Designing a minibinder for an Arthrobacter core-binding domain

A phenylalanine on a helix is the most distinctive residue of this site, which lies on a core-binding (CB) domain-containing protein from Arthrobacter. The binder is a helical protein of 79 residues. Every structure here, and the effect of every swap, is computed rather than measured.

Target sequence: MDKFTVEEILRTFFTLSAEGKQTATAARYARVLAQLRLYLETDGWIYLTPDRAVLLDLERSFNPEHAFARIFDAEDLLYTLHGFLDPRWLLPGLQDRRTQVSLTSRLVQWLCSRALVDPSWHGGQVREVLAAAQIMRRNRGGAA

Starting binder: MNIDEFLEELKKKPIESKAKALIEYFRRRKNEEELDKLAEHLSEDLKDAGEDEESANKFIKKVKAAYRVIQKEKKKKKQ

At the start, the binder's second and fourth helices meet the target's Phe62, the nonpolar Val54, Leu55 and Leu58, and the charged Asp51, Arg52 and Asp57. Each step makes one or two swaps in the running best, initially the starting binder.

Q: Is my colleague right that the binder's Phe59Leu variant should bind more poorly than the running best?

A: No, it is predicted to bind far more strongly, and becomes the running best. The old ring, in the fourth helix, lies against the target's Ser61 and Phe62. Leucine keeps only Phe62, while binder Ala19 gains the target's Leu58. The smaller side chain probably lets the helices settle closer while still supplying a nonpolar surface.

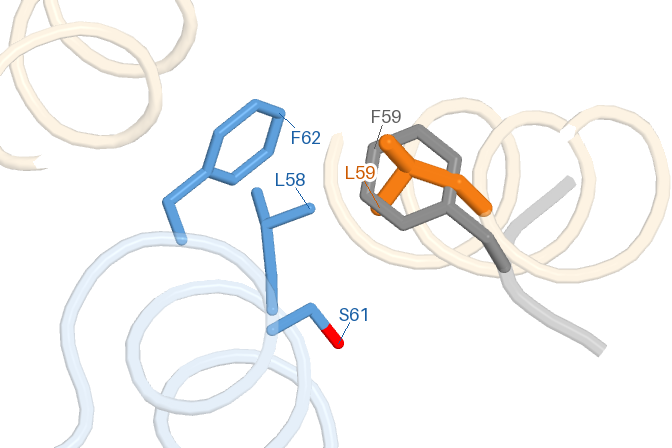
Phe59Leu beside target Leu58, Ser61 and Phe62, with the old side chain gray, the new one orange and target residues blue. In every panel, a dashed line is a polar contact in that particular model; the text goes by what most predictions agree on, which may be fewer bonds.

Q: Do Ala19Asn and Val69Phe together cost us anything in binding?

A: Yes, predicted binding falls sharply, and both are dropped. Binder Ala19 sits against the target's Leu58, Glu59 and Phe62, and binder Val69 against its Asp51, Val54 and Leu55. The variant cannot be placed reliably. Either larger side chain might crowd the interface.

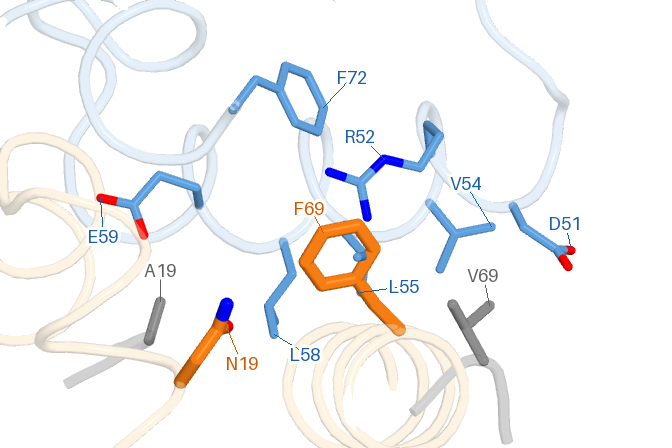
Ala19Asn and Val69Phe laid onto the earlier pose, near target Asp51, Val54, Leu55, Leu58 and Glu59.

Q: In deciding which designs to keep, should we expect Glu16Pro with Ala65Val to bind worse?

A: Yes, it should bind far worse, so neither stays. Binder Glu16 rests on the target's Asn63, and binder Ala65 grazes its Val54. Again no dependable pose emerges. Proline may disturb the second helix, or valine may be too bulky; this step cannot separate the two.

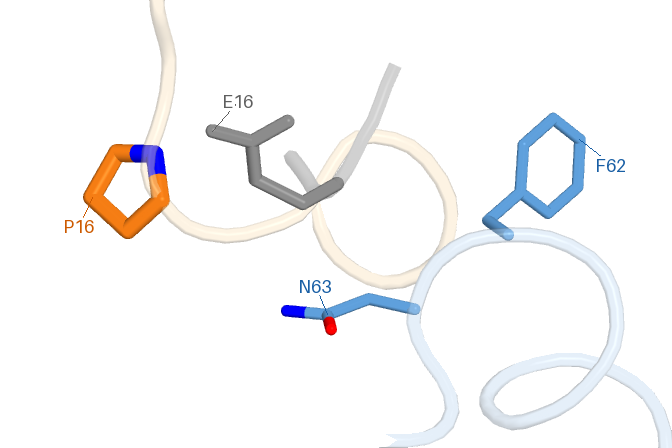
Glu16Pro laid onto the earlier pose, beside target Phe62 and Asn63.

Q: Does Lys20Glu undermine what the running best does well?

A: No, it improves predicted binding and is carried forward. In the binder's second helix, Lys20 only brushes the target's Glu59. Glutamate lies against that residue and forms a salt bridge with the target's Arg70. The bridge apparently outweighs the like charges now close together: binder Glu20 with target Glu59, and binder Lys77 with target Lys3.

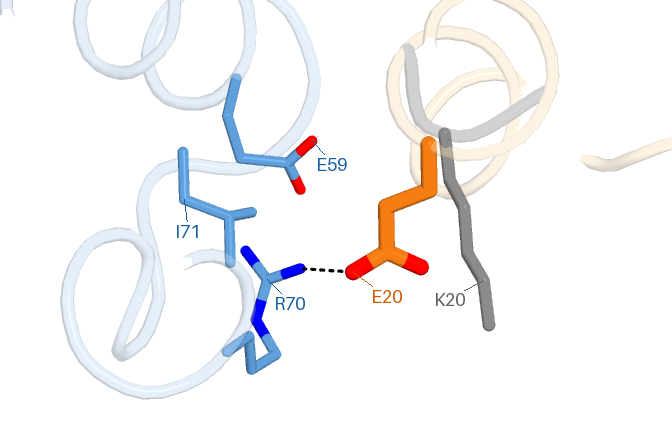
Lys20Glu with target Glu59, Arg70 and Ile71.

Q: My colleague thinks Glu16Ser with Ala19Lys weakens binding. Is that true?

A: Yes, the predicted loss is large, and the pair is discarded. The binder shifts: Ser16 loses the target's Asn63, and Lys19 leaves alanine's snug spot to end up near the target's like-charged Arg52. Binder Ile15 moves from the target's Phe62 to its Ile71, and binder Leu10 and Lys11 meet Phe62 instead. Lysine may simply not fit, though serine could contribute.

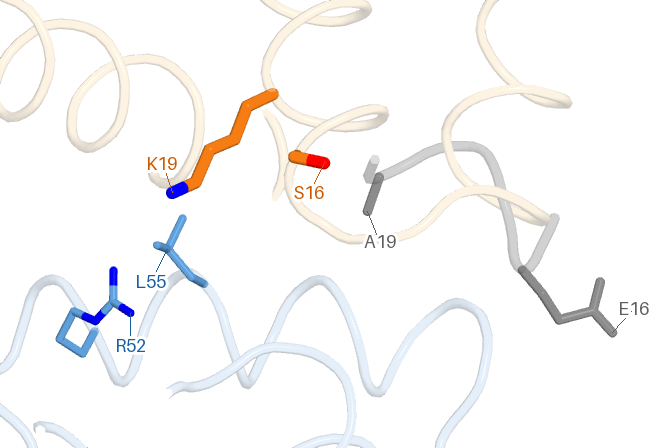
Ala19Lys and Glu16Ser near target Arg52 and Leu55, with the old binder laid onto the new pose.

Q: Is there a cost to Ala19Gly with Arg29His?

A: No, the pair gains predicted binding and joins the running best. Glycine gives up alanine's contact with the target's Leu58 and only skims its Glu59 and Phe62, while binder Leu22 comes back against Phe62. Binder position 29, in a loop, has no lasting target contact either way. Extra room at position 19 would fit the asparagine and lysine results, but neither swap is tested alone.

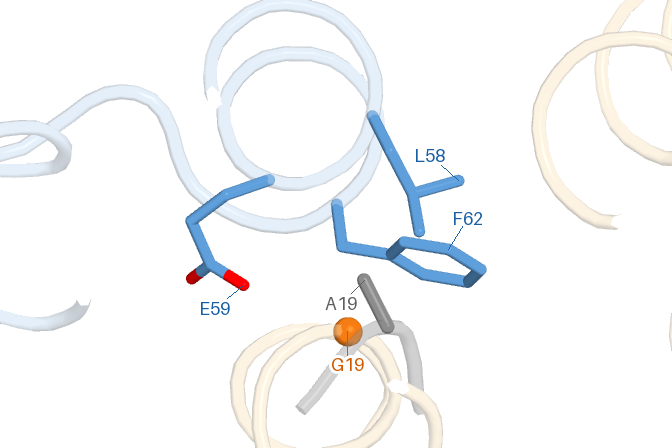
Ala19Gly facing target Leu58, Glu59 and Phe62.

Q: Should the Glu16Leu and Lys18Tyr variant bind worse than the running best?

A: No, it should bind about the same, and the running best stands. Binder position 16 still touches the target's Asn63, and position 18 its Phe62. The original side chains' carbon stretches may already provide what these contacts need.

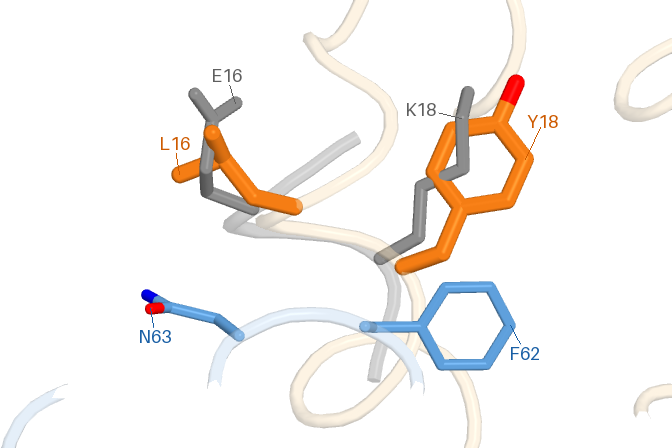
Glu16Leu and Lys18Tyr beside target Phe62 and Asn63.

Q: Does Leu59Ala with Val69Phe undermine the running best?

A: Yes, severely, by the prediction, and both are left behind. Binder Ala59 loses the target's Phe62 and hardly reaches its Leu58. Binder Phe69 keeps the target's Asp51 and Val54 but loses Leu55, and binder Lys62 loses its hydrogen bond to target Ser61. Alanine may be too short where leucine fits, though Val69Phe has now appeared in two poor variants and could share the blame.

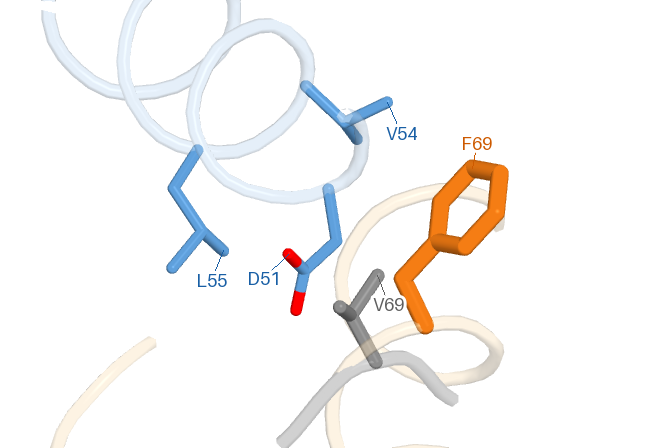
Val69Phe against target Asp51, Val54 and Leu55.

Q: Would you agree with my colleague that Glu51Lys binds more poorly?

A: No, predicted binding is comparable, and the swap is not kept. This binder loop position makes no stable target contact with either charge, which probably explains the indifference.

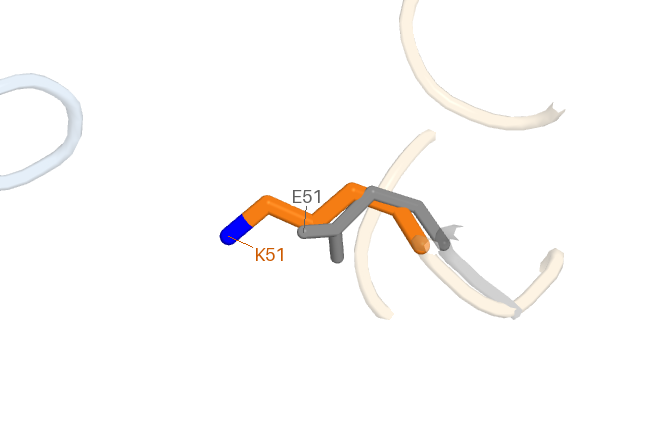
Glu51Lys, with no target residue close enough to draw.

Q: Does His41Phe cost any binding?

A: No, predicted binding holds, and the running best is unchanged. Neither ring, on the binder's third helix, engages the target, so the added nonpolar surface seems to have no partner there.

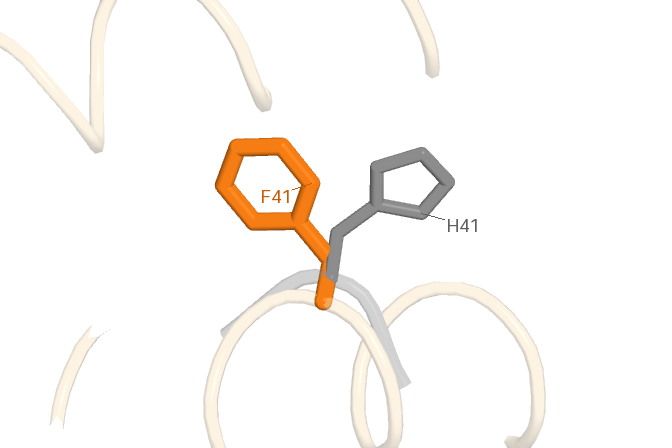
His41Phe, with no target residue near enough to show.

Q: As we sort the designs, should Lys62Leu with Val63Trp count as a weaker binder?

A: Yes, it is predicted to be far weaker and is set aside. Binder Lys62 makes a salt bridge to the target's Asp57 and a hydrogen bond to its Ser61. Leucine touches the target's Asp57 and Leu58 but can form neither bond. Tryptophan keeps valine's contact with target Leu58 and reaches Phe62, which binder Leu59 loses. Lost polar bonds, crowding or both could be responsible.

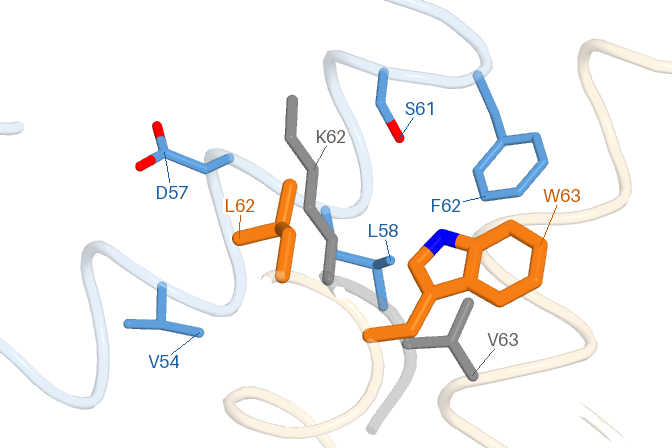
Lys62Leu and Val63Trp among target Val54, Asp57, Leu58, Ser61 and Phe62.

Q: Does Glu73Trp undercut the running best?

A: Yes, predicted binding weakens, so glutamate stays. Binder Glu73, in the fourth helix, forms a salt bridge with the target's Arg52, which the uncharged tryptophan only grazes. Binder Arg27 moves away from Arg52 and hydrogen bonds to the backbone of target Ile71, but that apparently cannot repay the lost bridge.

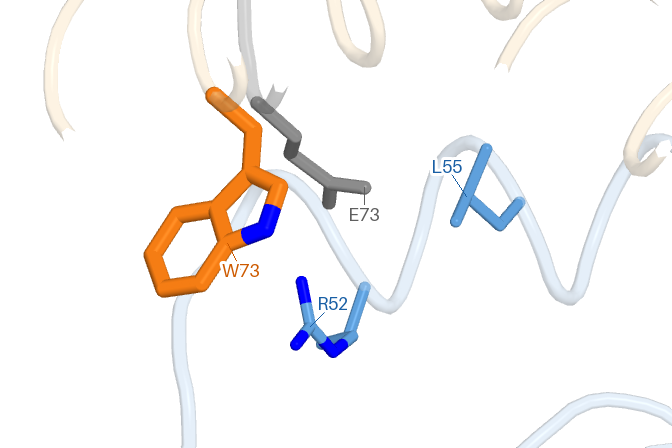
Glu73Trp near target Arg52 and Leu55.

Q: Is Lys18Ile the poorer binder my colleague takes it for?

A: No, computed binding is similar, and lysine remains. Both side chains lie against the target's Phe62. With the tyrosine result, this suggests that binder position 18 offers carbon surface and its charge matters little.

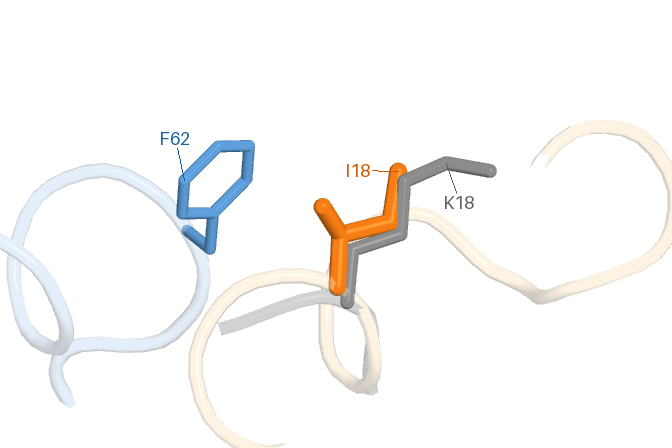
Lys18Ile beside target Phe62.

Q: Do we lose anything with Glu16Asp and Arg27Met?

A: No, predicted binding stays level, and neither is adopted. Binder Asp16 keeps the contact with target Asn63 and adds a backbone hydrogen bond to it. Methionine removes binder Arg27's positive charge from near the target's Arg52 but finds no partner. Both look helpful, so the contacts do not explain the lack of gain.

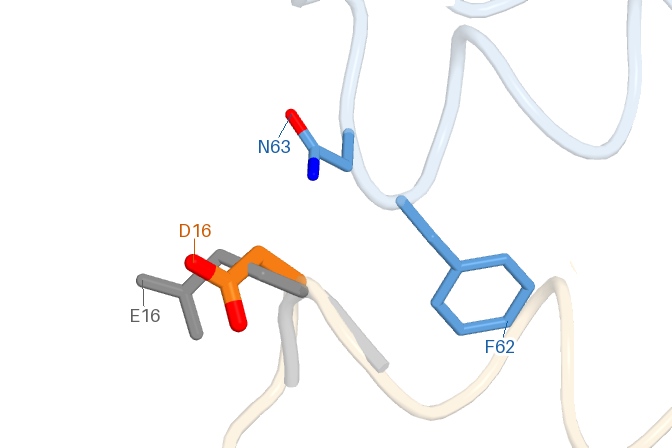
Glu16Asp beside target Phe62 and Asn63.

Q: Before we choose what to keep, should Arg27Thr with Val63Glu bind worse?

A: Yes, far worse in the prediction, and both are dropped. No trustworthy placement is found. Binder Val63 lies against the target's Leu58, where a charged glutamate would probably be unwelcome. Replacing binder Arg27, near target Arg52, was tolerated in the methionine variant, which points toward Val63Glu without clearing threonine.

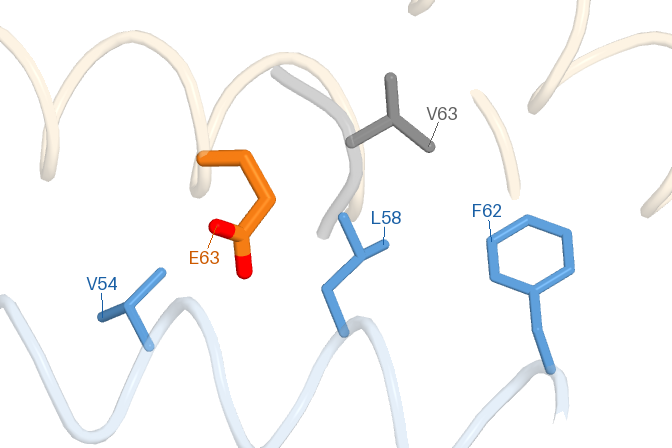
Val63Glu laid onto the earlier pose, near target Val54, Leu58 and Phe62.

Q: Does Glu16Tyr undermine the running best?

A: No, it keeps pace in predicted binding without replacing it. Tyrosine rests on the target's Asn63 just as glutamate does. Binder position 16 seems to accept varied side chains, although its proline and serine variants, each with a second swap, fared badly.

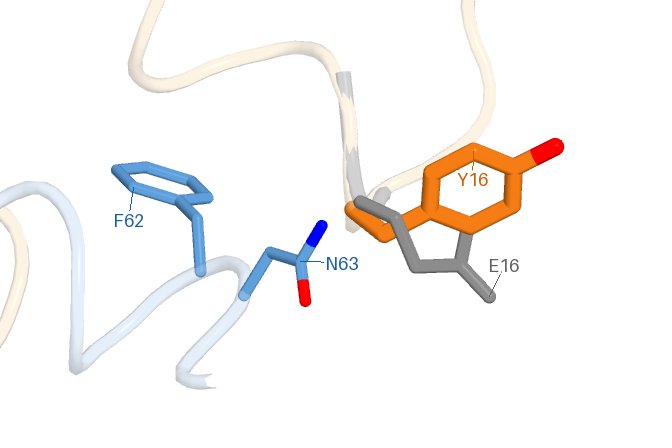
Glu16Tyr beside target Phe62 and Asn63.

Q: My colleague expects Ala66Ser to bind more poorly. What is your opinion?

A: Predicted binding is much the same, and alanine is retained. Binder Ala66 sits against the target's Leu58, while serine lightly touches its Val54, Leu55 and Leu58. Serine is probably small enough to be tolerated on this nonpolar patch.

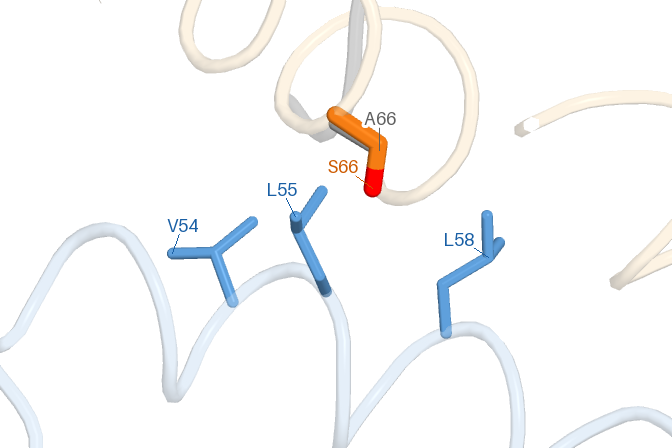
Ala66Ser facing target Val54, Leu55 and Leu58.

Q: Does Ile23Met with Lys78Ala cost us binding?

A: No, predicted binding rises, and both are carried forward. Binder Ile23 touches the target's Leu58 and Ile71; the longer, flexible methionine keeps Leu58 and trades Ile71 for Leu55 and Glu59. Binder Arg27 also leaves the vicinity of target Arg52. Binder position 78 has no persistent target contact, so methionine is the likelier cause, though it is not tested alone.

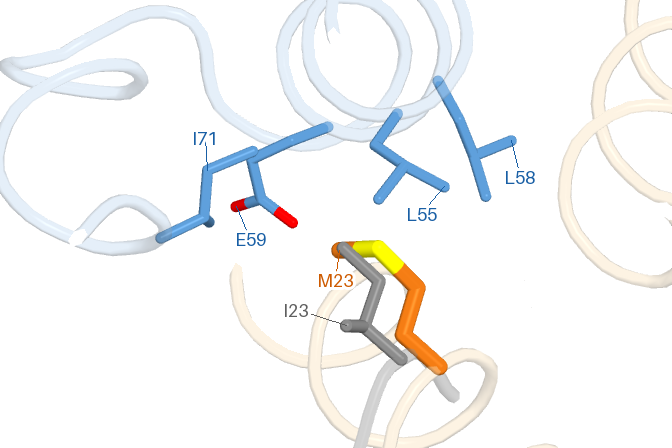
Ile23Met with target Leu55, Leu58, Glu59 and Ile71.

The best design overall carries Ala19Gly, Lys20Glu, Ile23Met, Arg29His, Phe59Leu and Lys78Ala. It is predicted to bind far better than the start, with a confidently modelled interface.

Final binder: MNIDEFLEELKKKPIESKGEALMEYFRRHKNEEELDKLAEHLSEDLKDAGEDEESANKLIKKVKAAYRVIQKEKKKKAQ

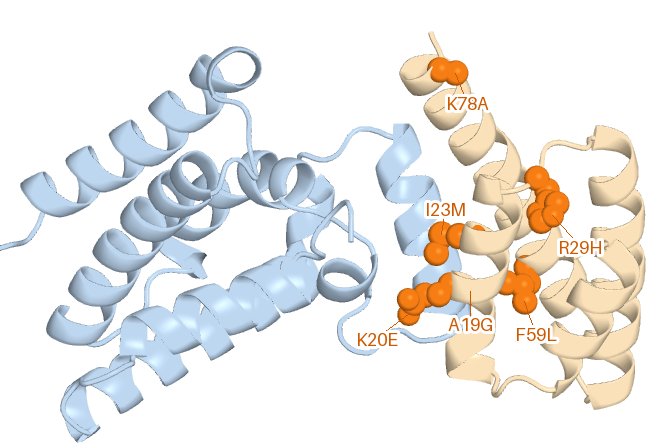
The final complex, with the target pale blue, the binder pale orange and side chains that differ from the start as orange spheres.

The predictions favor a close, uncrowded nonpolar fit. Around the target's Phe62, that means leucine at binder position 59, supported by Ile15, Leu22 and a tolerant position 18. Over the target's Val54, Leu55 and Leu58, they favor binder Met23, Val63, Val69 and Ile70, with small residues at 19 and 66. Charge completes the interface: binder Glu20 pairs with target Arg70, Lys62 with Asp57, Lys72 with Asp51, and Glu73 with Arg52.

Avoid giving up the salt bridges at binder positions 62 and 73, or returning to phenylalanine at 59. On the weaker evidence of paired swaps, also avoid larger side chains at binder positions 19, 65 and 69, bulk or charge at 63, alanine at 59 and proline at 16.